# Designing a minibinder for a CRM domain-containing protein from Thermoprotei

Target sequence: MSSEKEFRRKLERRDVNRIMSTEKAVIRIGVKGLTEGLLNEIKRQLNARGVIKIRVLKSVREKITEEDLKEFLRKINARIISRRGYVYLVAKT

Starting binder sequence: SKEEIIKELEELIKIVGDIKKRKEFLKKAFKLLEKIPSEMARLILYLAYEKVRNNPTEENLKEVKKRLKELKKQIEASQ

In silico complex, binder last:
Amino acid sequence: MSSEKEFRRKLERRDVNRIMSTEKAVIRIGVKGLTEGLLNEIKRQLNARGVIKIRVLKSVREKITEEDLKEFLRKINARIISRRGYVYLVAKT
Amino acid sequence: SKEEIIKELEELIKIVGDIKKRKEFLKKAFKLLEKIPSEMARLILYLAYEKVRNNPTEENLKEVKKRLKELKKQIEASQ
């Protein structure tokens, strides 16, 4: 196994887990759902920050699947790089 | 040190636009990953490294350059 693959595992175990455990999501998806306005805000935050946390609020968890969010993010060339419950870490593809 | 990290980021920024230096970029970026203390900063650099390794289009290299410049600013502003 290459040293690059070992580094990727450590990054996923330590760094991503720690980032996901910090408290504040930048974007919260609520009852309005997956709107054009939300997509534009996600794009703006990704351009400014590079990587962001998105929380799907309890009120819409049953209505918005991970696949729905993946398809929505594809419109701005973004992808989910990690998920912890209903919190997603997102970056540009 | 912070100054060393900033200097190494500047070197990466200088060469990222030159596809002939792609392997040099990847080697230097990987070494820099081990020196960065911030989890978010390491992730941002790693995603940039991965993009240059896997999909080095002109548009992607330009975007990586912007990301590295923003990362440098973030490190300069940190304590």

Every structure and outcome here reflects a computer model's view of the interface, and none is a laboratory measurement.

## The binder's third helix

Step 1 changes the binder from R to E at position 42, giving a far poorer predicted binder. R42, in helix 3, forms a salt bridge with target D15. Glutamate would put like charges together there, a likely cause, although the variant's placement is too uncertain to show it. The starting design remains the incumbent, the best design so far, on which each step builds and against which it is judged.

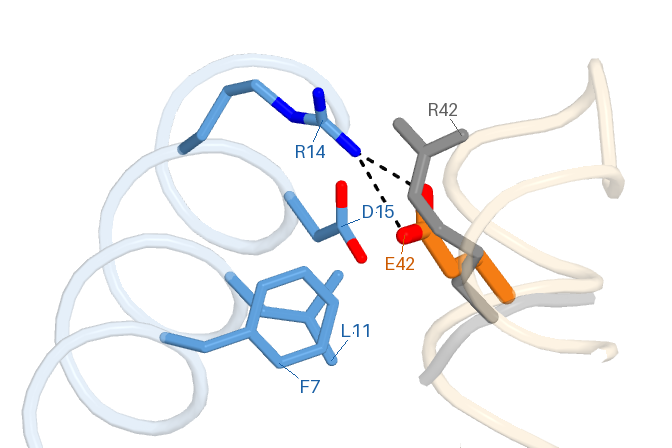
R to E at position 42, with the old side chain in gray, the new one in orange and target F7, L11, R14 and D15 in blue. In every panel, a dashed line is a polar contact in that particular model; the discussion ignores those that don't recur across predictions.

Step 2 combines E to V at position 39, L to W at position 43 and K to T at position 51. The result is a far poorer predicted binder, with no reliable docking arrangement. In the incumbent, E39 pairs with target R18, L43 lies against target L11, I19, V51 and I81, and K51 hydrogen bonds to the backbone of target T93. Tryptophan may overfill the hydrophobic patch, but the changes cannot be judged separately.

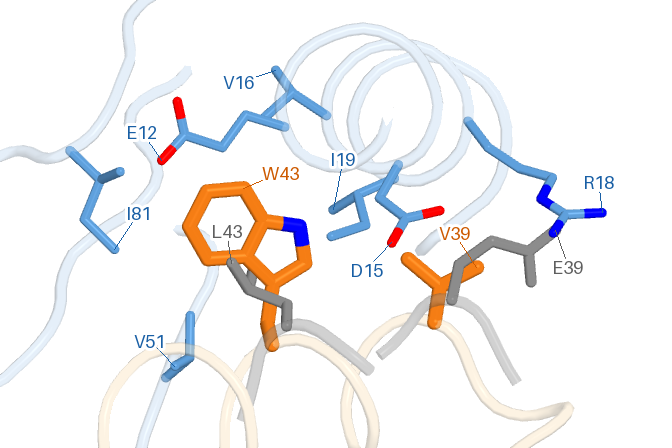
L to W at position 43 and E to V at position 39, with target D15, R18, I19, V51 and I81.

Step 3 makes L to V at position 33, L to G at position 43 and I to Y at position 44, and also yields a much poorer predicted binder. The original residues all make nonpolar contacts, including L33 of helix 2 with target F7 and I44 with target V51. Glycine removes a side chain and tends to destabilize helices, but with simultaneous changes and no dependable model of the complex, the cause stays open.

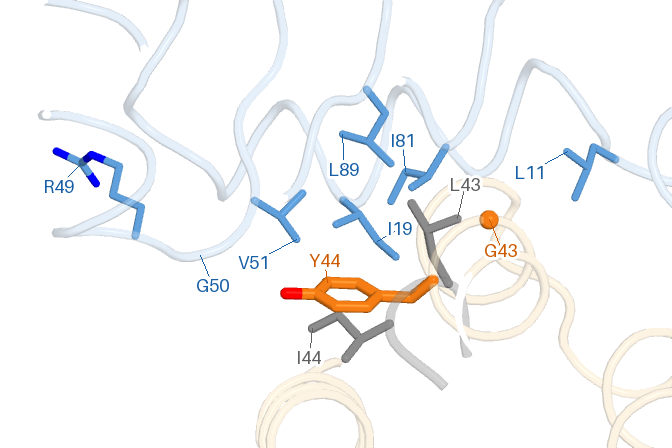
L to G at position 43 and I to Y at position 44, with target L11, I19, V51 and I81.

## Around target D15, R18 and I19

In step 4, E to K at position 39 makes a far poorer predicted binder. Lysine still lies against target D15, R18 and I19, but the salt bridge with R18 gives way to a close approach of positive charges, which probably repel. Elsewhere, binder Y49 loses its packing against target E4, and binder R67 its hydrogen bond to the backbone of target L46.

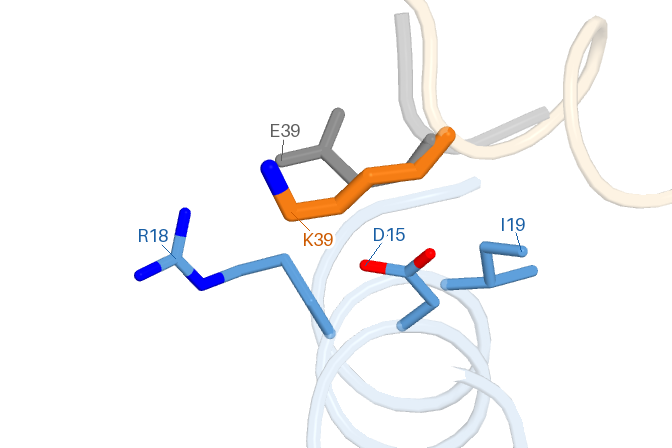
E to K at position 39, with target D15, R18 and I19.

Step 5 tries E to R at position 39, and this variant is a poorer predicted binder. Arginine also places positive charge near target R18, but it forms a salt bridge with target D15. That partial compensation may explain why the penalty is smaller than for lysine.

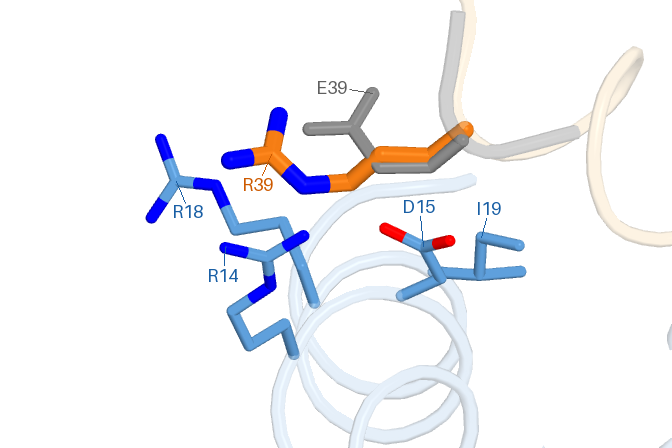
E to R at position 39, with target R14, D15, R18 and I19.

Step 6, M to E at position 40, produces a much poorer predicted binder. Methionine covers target I19 and V51, whereas glutamate keeps only the V51 contact, and binder R67 loses its interactions with target N47 and G50. A carboxylate is costly to withdraw from water, and these nonpolar neighbours presumably offer little in return.

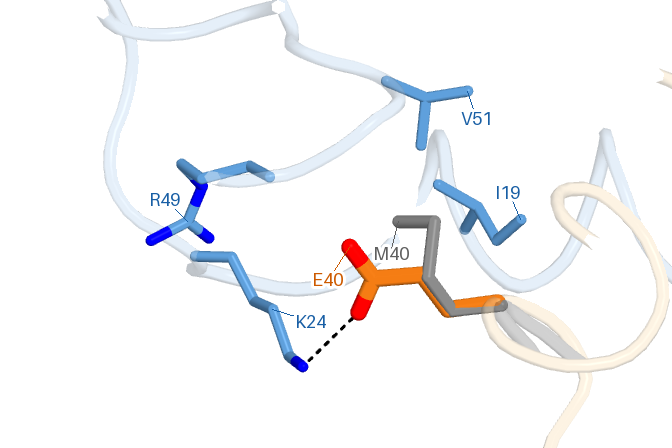
M to E at position 40, with target I19, K24, R49 and V51.

Step 7, E to S at position 39, produces a better predicted binder. Serine gives up the salt bridge with target R18 but stays against target D15, R18 and I19, and its hydroxyl hydrogen bonds to D15. With an acid and a base side by side on the target, a small neutral donor may fit better than either charge. The S39 design becomes the incumbent.

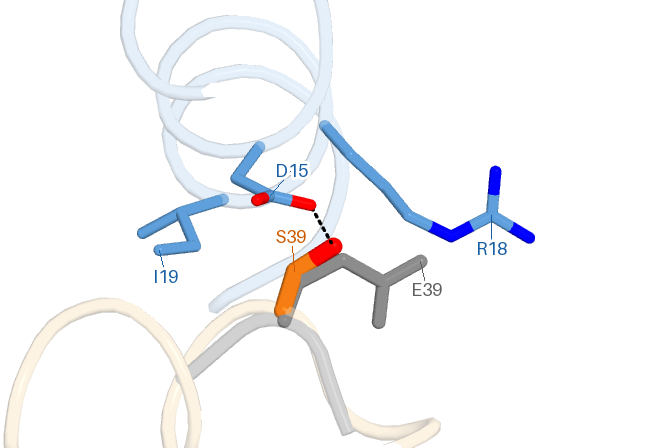
E to S at position 39, with target D15, R18 and I19.

## The hydrophobic patch around target V51

Step 8 changes L to A at position 43, and the design is a far poorer predicted binder. Leucine reaches across the hydrophobic patch, while alanine only grazes target L11 and I19. Since alanine suits helices well, lost packing is a likelier cause than a weakened helix. Unlike steps 2 and 3, this step isolates the importance of position 43.

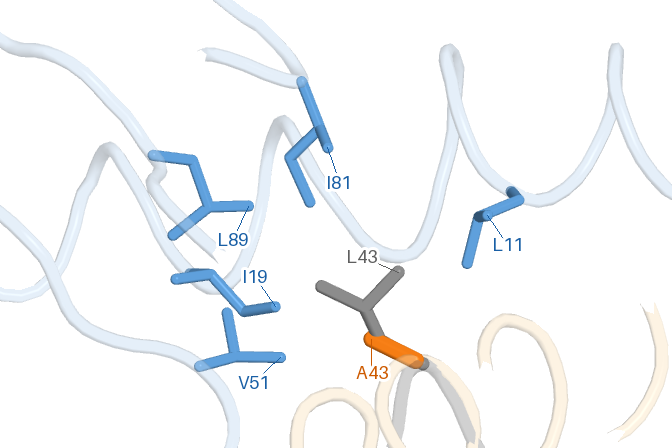
L to A at position 43, with target L11, I19, V51, I81 and L89.

With I to V at position 44, step 9 gives about as good a predicted binder as the incumbent. In the S39 design, isoleucine only brushes target R49 and V51, and the shorter valine settles against V51. The chemistry is little altered and the closer fit brings no clear gain, so I44 stays.

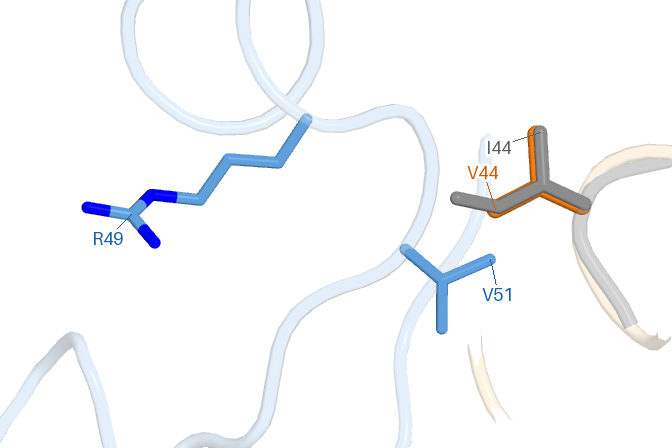
I to V at position 44, with target R49 and V51.

## The polar rim and the loop at target G50

Step 10 changes R to Y at position 67, in helix 4, making a poorer predicted binder. Arginine hydrogen bonds to the backbone of target L46 and N47 and rests against G50. Tyrosine keeps only the G50 contact, though binder K66 picks up a bond to the N47 backbone. A rigid ring may suit this polar stretch less well than a flexible side chain.

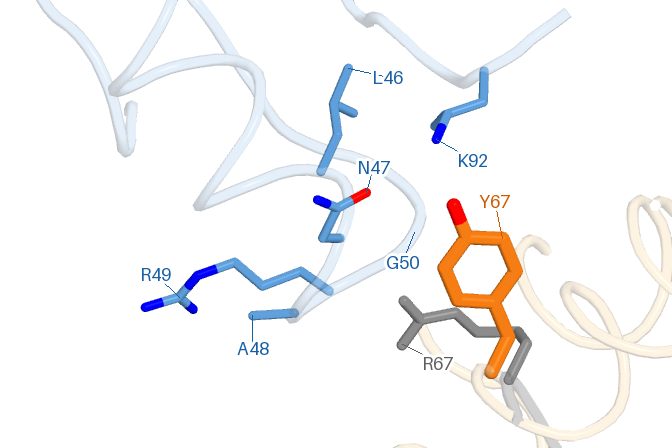
R to Y at position 67, with target L46, N47, G50 and K92.

In step 11, Y to R at position 49 leaves a comparable predicted binder. Tyrosine's hydrogen bond and packing with target E4 are exchanged for a salt bridge to the same residue. Packing is also lost between binder L43 and target L11, and between binder R53 and target E4. Gains and losses may cancel, and the incumbent keeps Y49.

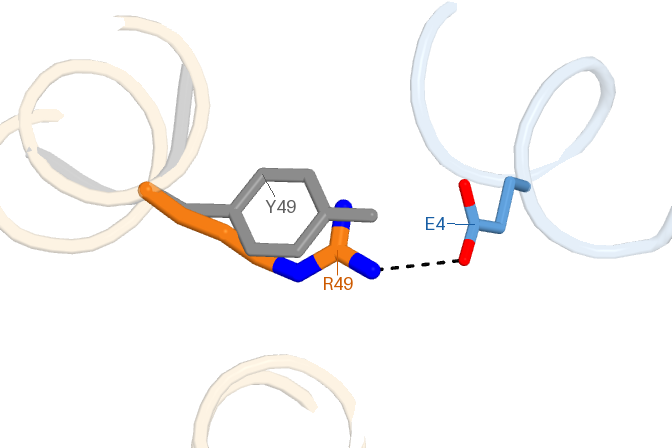
Y to R at position 49, with target E4.

Step 12, K to E at position 51, results in a poorer predicted binder. Lysine donates a hydrogen bond to the backbone of target T93, which glutamate cannot do and scarcely reaches. Binder R67 also loses its backbone bonds, and binder S39 its contact with target R18, so the cost may be spread across the interface.

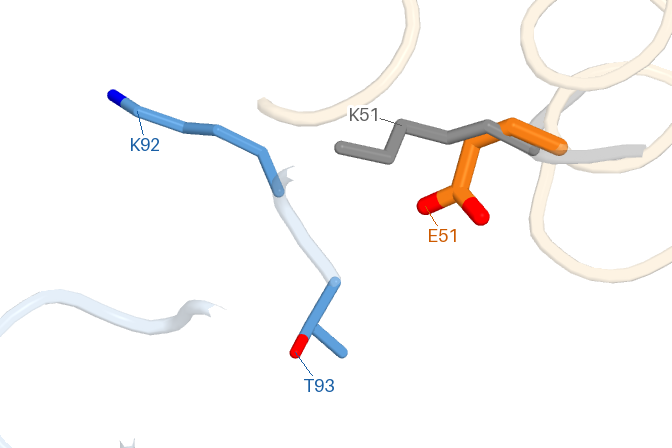
K to E at position 51, with target K92 and T93.

Step 13 joins I to V at position 44, R to Q at position 67 and E to A at position 70. Together they make a better predicted binder. Valine sits against target G50 and V51. Glutamine gives up arginine's backbone bonds and only skims target K92, while position 70 stays in marginal contact near target A48. These contacts do not readily explain the gain. Valine alone is neutral in step 9 and the other changes are not isolated, so none can take the credit. All three pass into the incumbent.

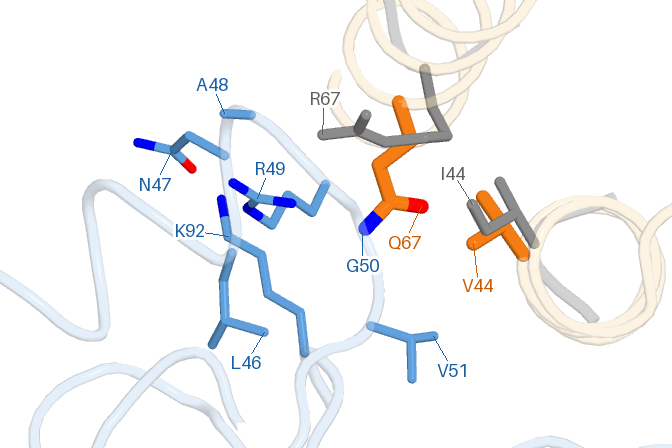
R to Q at position 67 and I to V at position 44, with target L46, N47, G50, V51 and K92.

## Side chains facing target D15 and G50

Step 14 changes S to L at position 39 and gives a poorer predicted binder. Leucine still touches target D15, R18 and I19 but cannot hydrogen bond to D15. Contacts also shift along the helix, with binder L43 moving from target L11 to V16 and binder Y46 from target F7 to E12. Nonpolar bulk appears to be an inadequate substitute for serine's hydroxyl.

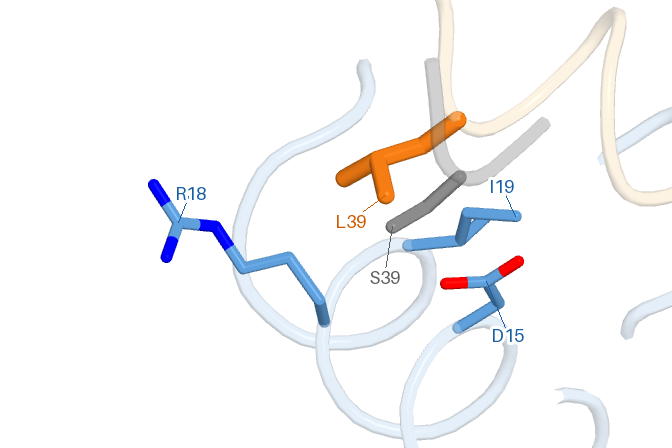
S to L at position 39, with target D15, R18 and I19.

In step 15, R to Y at position 42 makes a far poorer predicted binder. Tyrosine lies against target L11 and D15 and removes a like-charge approach to target R14, but the salt bridge with D15 is gone and neighbouring contacts shift. Taken with step 1, this suggests that pairing with D15 is worth more than the ring's packing.

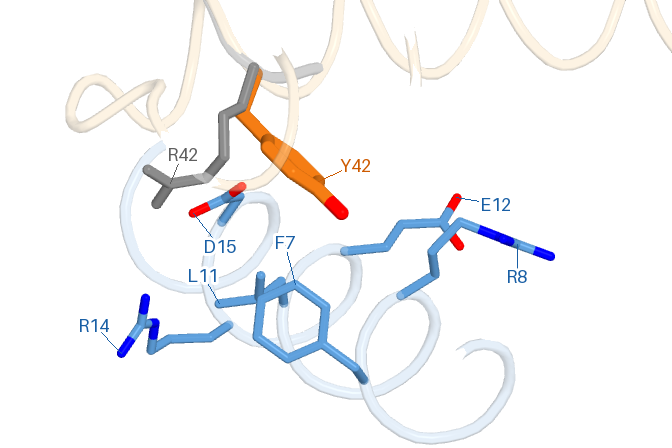
R to Y at position 42, with target L11, E12, R14 and D15.

Step 16 tries V to H at position 44, and the outcome is a much poorer predicted binder. Histidine keeps the contact with target G50 and hydrogen bonds to the backbone of target R49, but it leaves V51. Binder Q74 also loses its bond to the backbone of target A48. The new polar interaction apparently cannot replace a compact nonpolar fit.

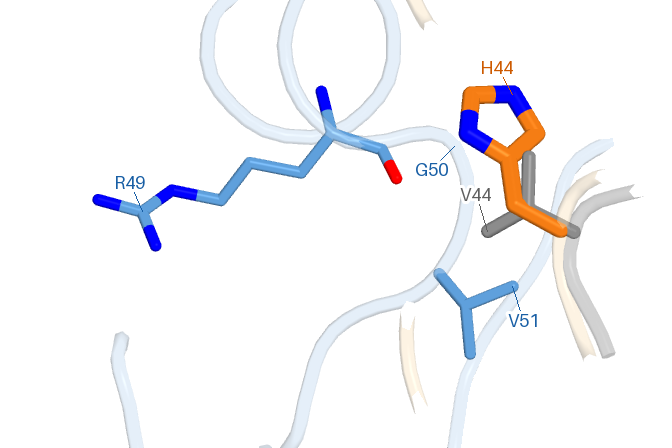
V to H at position 44, with target R49, G50 and V51.

## The target helix around R8

Step 17, Y to H at position 46, yields a roughly equivalent predicted binder. Tyrosine spreads over target F7, R8 and L11, whereas histidine meets R8 and E12. Binder L33 loses target F7, among other losses, but binder F30 gains target R8 and binder R42 gains packing against target L11 and D15. The exchange seems even, and Y46 is retained.

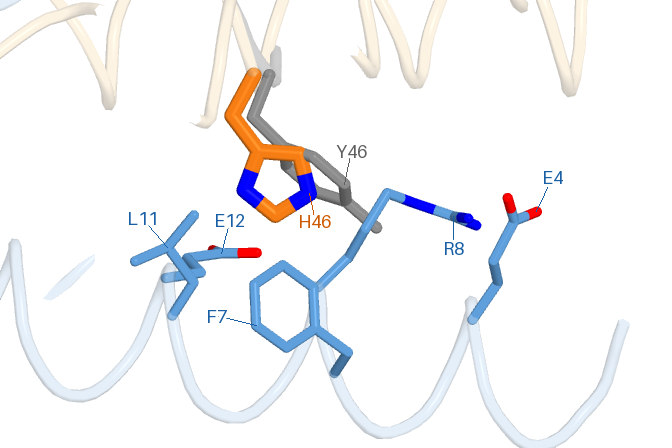
Y to H at position 46, with target F7, R8, L11 and E12.

Step 18, Y to N at position 46, yields a better predicted binder. Asparagine gives up the ring's contacts with target F7 and L11, but stays against target R8 and hydrogen bonds to both its backbone and its side chain. Binder F30 and L33 also close in on R8. Since histidine is also smaller than tyrosine and brings no gain, the hydrogen bonds are a plausible source of the improvement. N46 joins the incumbent.

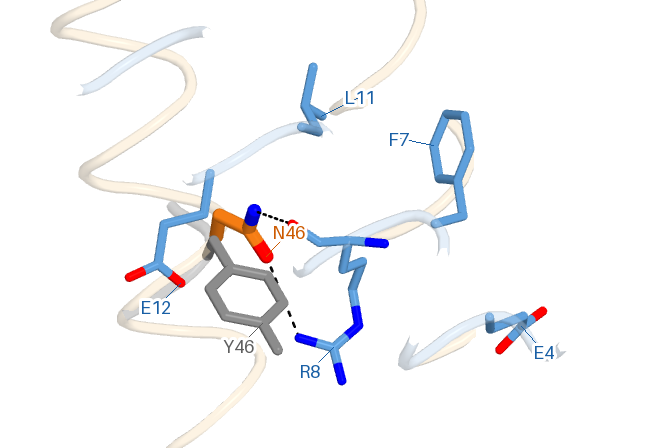
Y to N at position 46, with target F7, R8, L11 and E12.

## The whole interface

The best design overall carries S39, V44, N46, Q67 and A70. It is a far better predicted binder than the starting design, and its interface is modelled with confidence.

Final binder sequence: SKEEIIKELEELIKIVGDIKKRKEFLKKAFKLLEKIPSSMARLVLNLAYEKVRNNPTEENLKEVKKQLKALKKQIEASQ

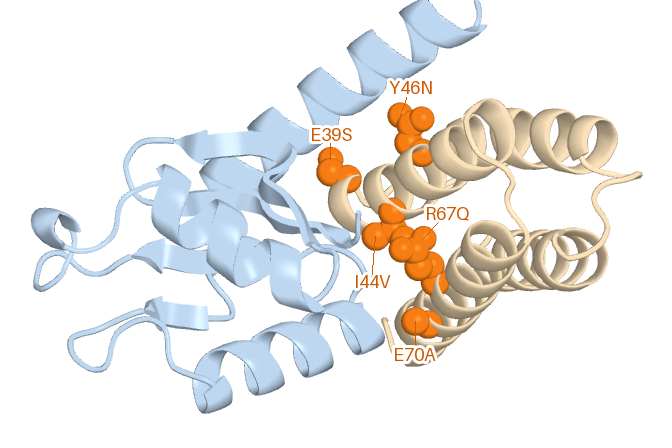
The final complex, with the target in pale blue, the binder in pale orange and side chains that differ from the start as orange spheres.

The predictions favor a binder whose third helix presents a nonpolar centre with well-matched polar groups beside it. At the centre, they favor leucine at position 43 against target V16, I19 and V51, methionine at position 40 against target I19 and V51, and a branched aliphatic residue such as valine at position 44 by target G50 and V51. Target D15 is best served by arginine at position 42 and a small neutral donor, serine, at position 39. Target R8 takes hydrogen bonds from asparagine at position 46, supported by packing from binder F30 and L33 and a salt bridge from binder E50, though these supporting residues are not tested individually.

At the rim, position 49 accepts tyrosine or arginine, position 51 prefers lysine to glutamate, and Q67 and A70 are supported only in combination with V44. The predictions disfavor positive charge or leucine at position 39, an acid at position 40, loss of the salt bridge at position 42, a very small side chain at position 43, histidine at position 44 and tyrosine at position 67.